Target: MafI family immunity protein, MTRQDILTKIINNEKFSDSEYMVLADGFEDAFIGVTIKKPKRVIYDYWKCLDCIIKKEKIDFDDAIDFLEEFVEEDFGENTPIYIKKI
Starting antibody Fv (VH and VL): VH: EVQLVESGGALVQPGRSLRLSCAASGFRLRFYDMHWVRQAPGKGLEWVSGIKGPQGDTGYADSVKGRFTISRDNAKNSLYLQVNSLRAEDTALYYCVKVSGRYPRLDGPRQERRYWGQGTLVTVSS VL: DIVMTQFPLSLPVTPGEPASISCRSSQSLLDSDGYTYLDWYLQKPGQSPQLLIYLVSYRASGVPDRFSGSGSGTDFTLKISRVEAEDVGVYYCMQSLTGWTFGQGTRLEIK

Each structure, contact and change in binding described here was predicted by computation rather than measured.

Trial 1 makes a double swap in CDR-H1 of VH, R30H/F31D (residues are numbered sequentially along each chain). In the starting design, R30 forms salt bridges with D64 and D67 of the target, and F31 rests against the target's D67, F68 and E71. The pair is predicted to be deleterious, so the starting design remains the running best. The model does not settle on a position for either new residue. A likely reason is charge: D31 brings a negative group to an already acidic patch, while histidine is a weaker partner for those acids than arginine. The two effects can't be separated here.

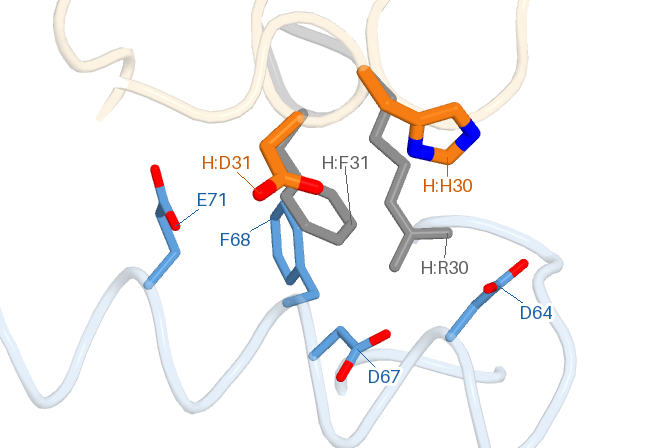
Close-up of VH R30H/F31D laid onto the earlier design's pose, with old side chains in gray, new ones in orange and target residues D64, D67, F68 and E71 in blue. The close-ups each come from a single predicted structure, whose polar contacts are dashed; only those that persist from model to model count as bonds in the text.

Trial 2 returns to the starting design and tests F31H/R105T in VH. F31 has the contacts with D67, F68 and E71 just described; R105, in CDR-H3, only grazes the target's L24, A25 and D26. This pair is also predicted to be deleterious and is dropped. Neither H31 nor T105 is placed reliably. Histidine is more polar than phenylalanine and probably suits the target's F68 less well, though R105T may share the blame.

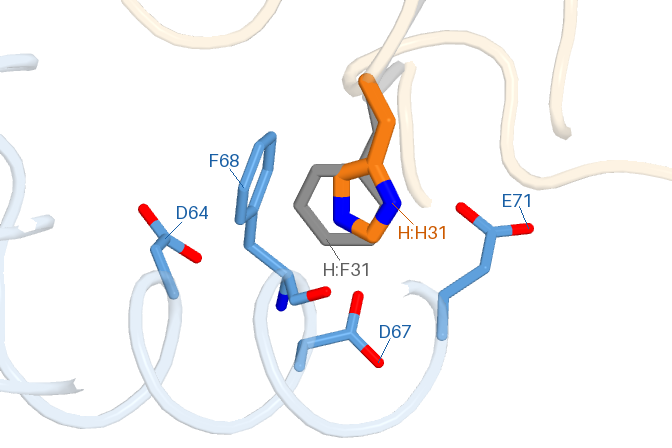
Close-up of the VH F31H swap, with target residues D64, D67, F68 and E71.

Trial 3 pairs F31L with R102N, again in VH. F31 is the same CDR-H1 contact as before, while R102, in CDR-H3, has no lasting contact with the target. The outcome is predicted to be deleterious, and the running best stands. The new residues have no dependable placement. Leucine keeps the greasy character of F31 but loses the aromatic ring, which may matter beside F68; the trial can't rule out a part for N102.

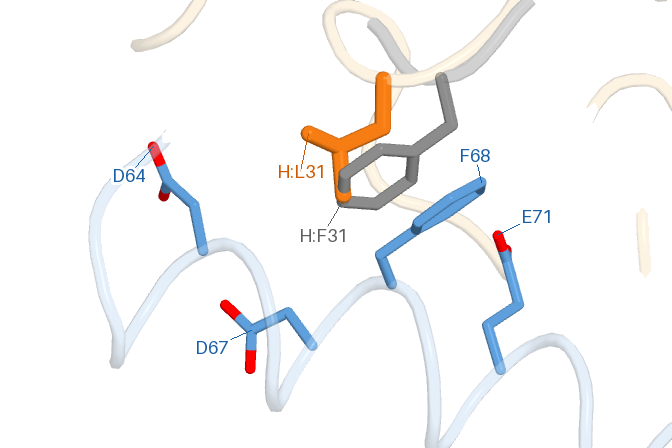
Close-up of the VH F31L swap, with target residues D64, D67, F68 and E71.

Trial 4 is a single swap in CDR-H1, Y32S. Y32 hydrogen-bonds to the target's E71 and lies against it. On its own, the swap is predicted to be deleterious, and Y32 is kept. The model offers no trustworthy position for S32. Serine can still hydrogen-bond, but it is much smaller, so it probably can't cover E71 as tyrosine does.

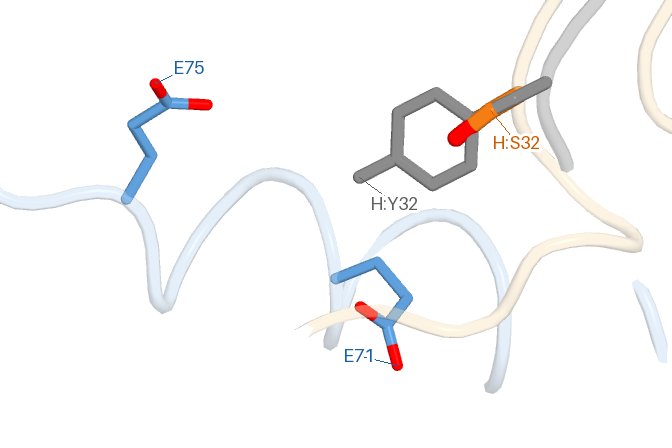
Close-up of the VH Y32S swap, with target residues E71 and E75.

Trial 5 joins F31H to L106V in VH. F31 still sits on D67, F68 and E71, and L106, in CDR-H3, touches the target's V23 and F77. The combination is predicted to be deleterious and isn't carried forward. Again the new interface is unresolved. F31H has now appeared in two losing pairs, which makes it a suspect, but valine's smaller side chain could also have cost contact at 106.

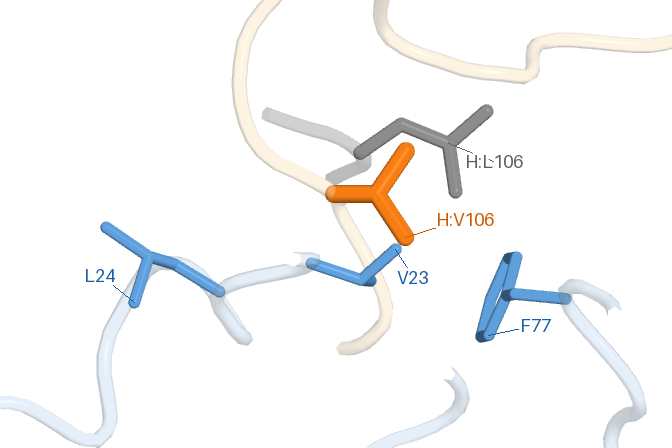
Close-up of the VH L106V swap, with target residues V23, L24 and F77.

Trial 6 changes F27 to leucine, at the start of CDR-H1. F27 makes only marginal contact with the target's E71. Even so, F27L is predicted to be deleterious, and the running best is unchanged. L27 has no reliable placement, and the contacts don't explain the result.

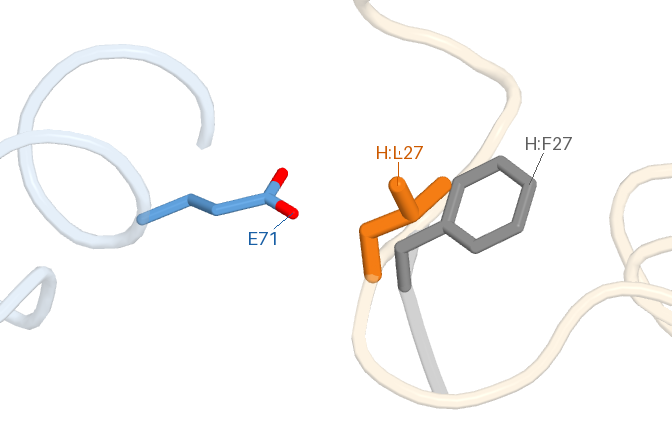
Close-up of the VH F27L swap, with target residue E71.

Trial 7 tests Q55R/R102K in VH. Q55, in CDR-H2, lies against the target's E58 and its side chain hydrogen-bonds to that residue's backbone; R102 still has no steady partner. The pair is predicted to be neutral, and the running best stays in place. R55 keeps its contact with E58 but not the hydrogen bond. K102 gains a backbone-to-backbone hydrogen bond with D26 and touches F72. The loss and the gains may roughly cancel.

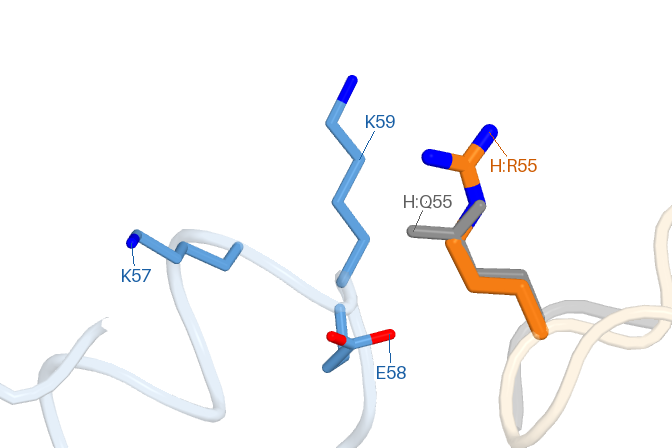
Close-up of the VH Q55R swap, with target residues K57, E58 and K59.

Trial 8 reverses a charge in CDR-H1 with R28D. R28 forms salt bridges with E70 and E71 of the target and lies along E71. The swap is predicted to be deleterious, so R28 stays. D28 isn't placed with any certainty, but the chemistry is plain: an acid facing two glutamates would likely be repelled where arginine was attracted.

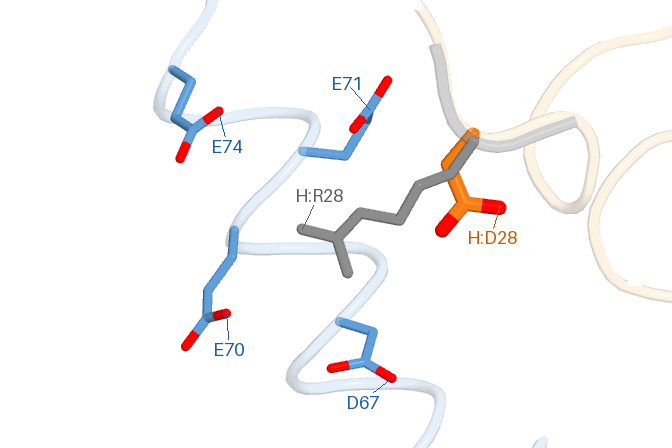
Close-up of the VH R28D swap, with target residues D67, E70, E71 and E74.

Trial 9 moves to CDR-H2 with P54R. P54 nestles against the target's I60 and F68. The swap is predicted to be deleterious, and proline is retained. The position of R54 is unclear. A long, charged side chain is probably a poor match for these two hydrophobic residues.

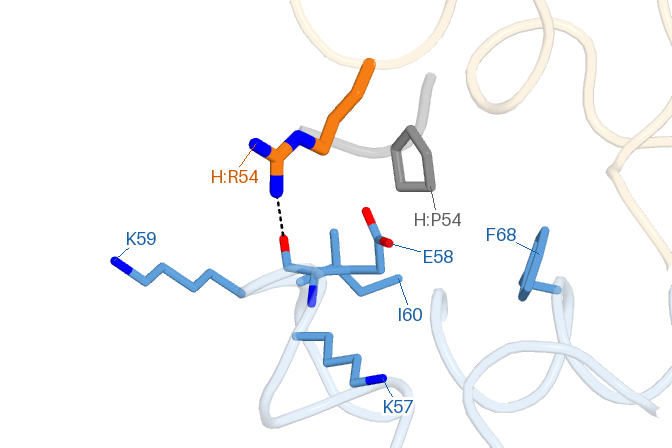
Close-up of the VH P54R swap, with target residues K57, E58, K59, I60 and F68.

Trial 10 is P104S, in CDR-H3. P104 sits against the target's A25 and F72. This single swap is predicted to be strongly beneficial, and P104S becomes part of the running best. S104 hydrogen-bonds to the target's R3 and pairs backbone to backbone with L24. The whole pose shifts too: R102 now bonds through its backbone to D26 and meets F72, while Y103 reaches V23. Serine's polar side chain can form a hydrogen bond that proline's can't, which may be part of the gain.

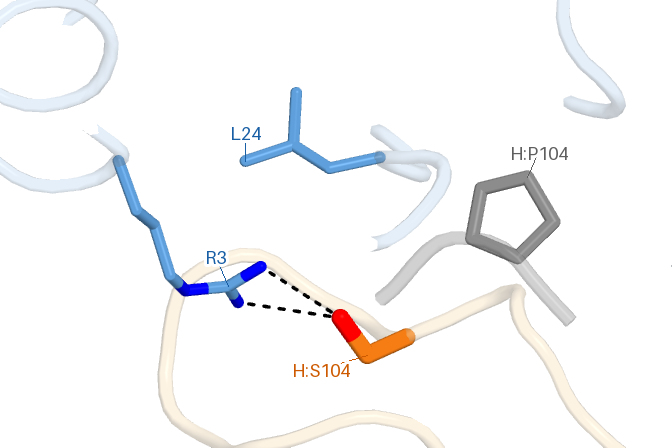
Close-up of VH P104S, with the old binder laid onto the new pose and target residues R3 and L24.

Trial 11 starts from that new design and makes R28K/Y103R in VH. R28 now has salt bridges with D67 and E70, plus a backbone hydrogen bond to E71 and contact with it. Y103, in CDR-H3, touches V23, A25, F72, E75, F77, T81, P82 and Y84, and its side chain hydrogen-bonds to Y84 and to the backbone of F72. The pair is predicted to be strongly deleterious and is rejected. K28 keeps its links to E71 but loses the salt bridges. R103 gains a salt bridge with E75 yet touches far fewer residues. Losing an aromatic ring from this largely hydrophobic pocket is a likely cause, although R28K can't be cleared.

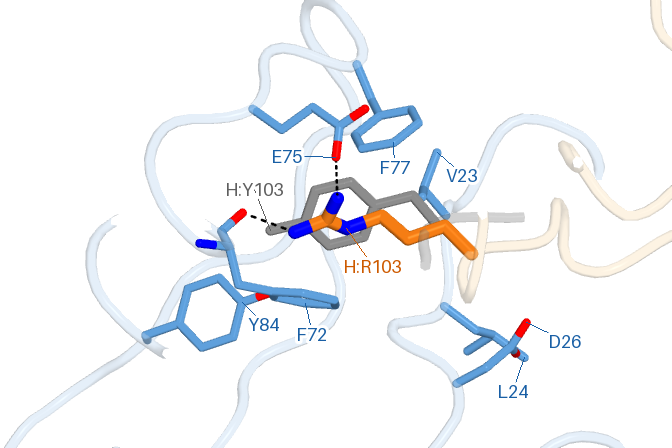
Close-up of the VH Y103R swap, with target residues V23, L24, D26, F72, E75, F77 and Y84.

Trial 12 is L106D, in CDR-H3. Since the pose shift, L106 lies among the target's L7, I10, S19, M22 and L24. The swap is predicted to be neutral, and leucine is kept. D106 touches only Y21 and M22, but hydrogen-bonds to the backbone of M22 through both its own backbone and its side chain. Those polar links may offset the lost hydrophobic contact.

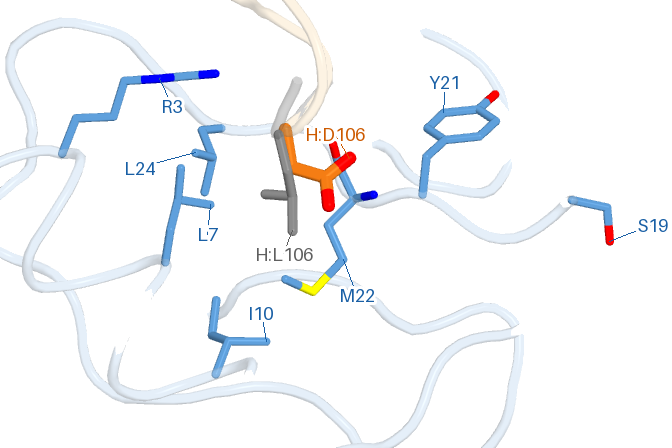
Close-up of the VH L106D swap, with target residues R3, L7, I10, S19, Y21, M22 and L24.

Trial 13 tries S104D at the position changed in trial 10. S104 hydrogen-bonds to the target's R3 and pairs with the backbone of L24. The swap is predicted to be deleterious, leaving S104 in the running best. D104 forms a salt bridge with R3 and keeps the L24 pairing, but it also sits near the target's D26. Repulsion between these two acids may outweigh the new attraction.

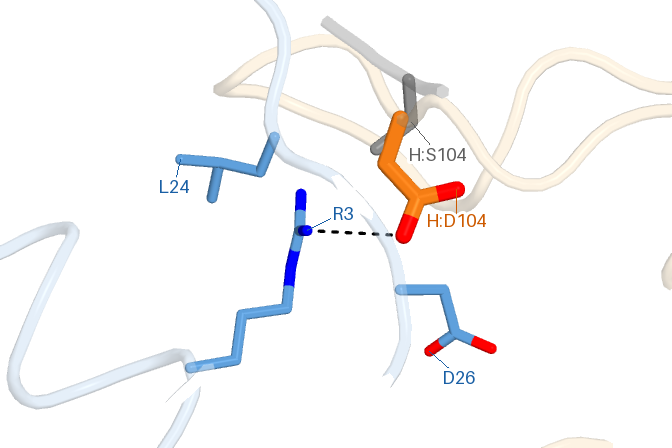
Close-up of the VH S104D swap, with target residues R3, L24 and D26.

Trial 14 is R105Q, in CDR-H3. R105 hydrogen-bonds to the target's R3 through its backbone and to the backbone of Y21 through its side chain. The swap is predicted to be neutral and isn't adopted. Q105 retains the R3 link and loses the one to Y21, while R102 gains a salt bridge with E58 but comes close to the like-charged K57. The side chain at 105 seems to matter little.

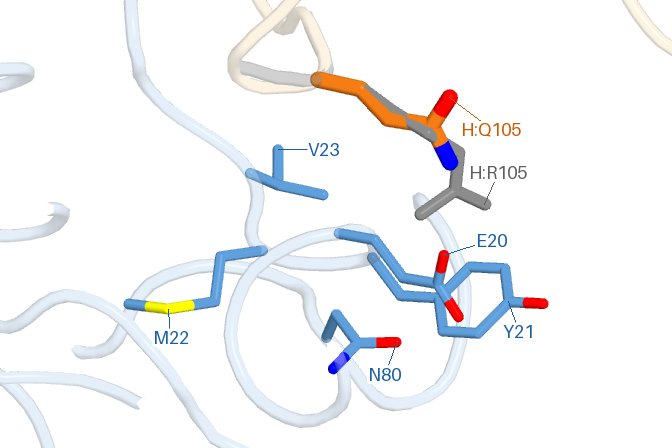
Close-up of the VH R105Q swap, with target residues E20, Y21, M22, V23 and N80.

Trial 15 revisits CDR-H2 with P54K. P54 now touches the target's E58, I60 and F68. The swap is predicted to be strongly deleterious, and P54 survives. K54 retains just a trace of contact with E58; new hydrogen bonds from S100 to E75 and from R113 to the backbone of D76 don't make up for it. As with arginine, a charged chain probably fits poorly beside I60 and F68.

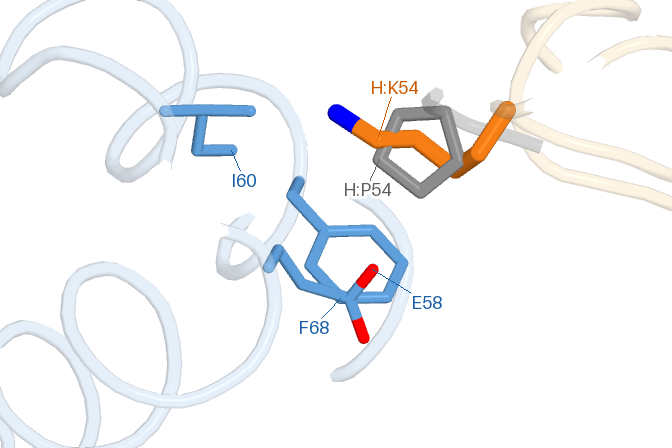
Close-up of the VH P54K swap, with target residues E58, I60 and F68.

Trial 16 is R102H, in CDR-H3. R102 touches A25, D26, F28 and F72 of the target, and hydrogen-bonds to the backbone of D26 through both its backbone and its side chain. The swap is predicted to be beneficial, so R102H joins P104S in the running best. H102 keeps the backbone pairing with D26 and contacts F72 and E75. Its aromatic ring may suit F72 better than arginine's flexible chain.

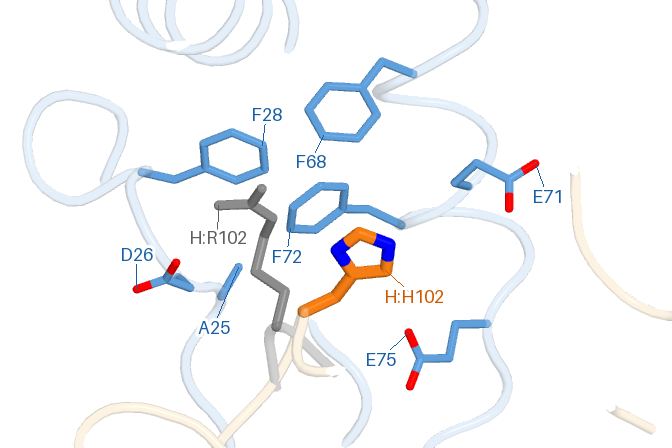
Close-up of the VH R102H swap, with target residues A25, D26, F28, F68, E71, F72 and E75.

Trial 17 combines P54F in CDR-H2 with G108E in CDR-H3. P54 touches E58 and I60; G108 makes a backbone hydrogen bond to R3. Together the swaps are predicted to be beneficial, and both enter the running best. F54 meets F68 as well as E58 and I60, and E108 keeps the same backbone bond. R28 regains D67, while Q55 loses its hydrogen bonds to the backbones of E58 and K59. The larger aromatic side chain at 54 is a plausible source of the gain, but G108E wasn't tested alone.

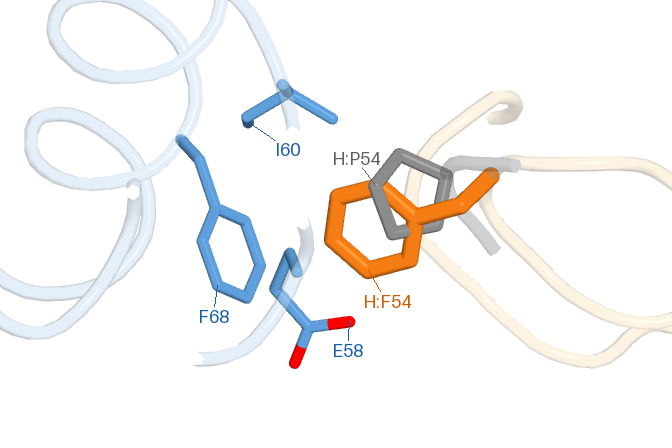
Close-up of the VH P54F swap, with target residues E58, I60 and F68.

The overall best carries P54F, R102H, P104S and G108E in VH, with VL unchanged, and is predicted to bind far better than the starting design: VH: EVQLVESGGALVQPGRSLRLSCAASGFRLRFYDMHWVRQAPGKGLEWVSGIKGFQGDTGYADSVKGRFTISRDNAKNSLYLQVNSLRAEDTALYYCVKVSGHYSRLDEPRQERRYWGQGTLVTVSS VL: DIVMTQFPLSLPVTPGEPASISCRSSQSLLDSDGYTYLDWYLQKPGQSPQLLIYLVSYRASGVPDRFSGSGSGTDFTLKISRVEAEDVGVYYCMQSLTGWTFGQGTRLEIK

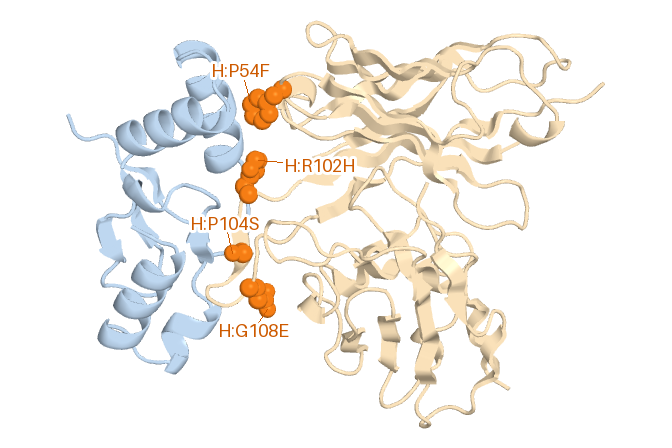
The whole final complex, with the target in pale blue, the binder in pale orange and the side chains that differ from the start as orange spheres.

What the predictions favor for this target is a VH-led interface with two characters. CDR-H1 faces acids (D64, D67, E70 and E71), so it wants arginine at 28 and probably at 30, with tyrosine at 32; an acid at 28 is to be avoided. Phenylalanine looks best at 31, though every alternative there was tested alongside another swap. Position 54 wants an uncharged, hydrophobic side chain against I60 and F68: lysine and arginine each fail alone, and phenylalanine does well in a pair. In CDR-H3, small, polar serine suits 104, where both proline and aspartate fare worse, and histidine is favored at 102. Tyrosine at 103 fills a broad pocket and is best left alone, though its one replacement came with R28K. Positions 105 and 106 are more forgiving, since R105Q and L106D are each neutral.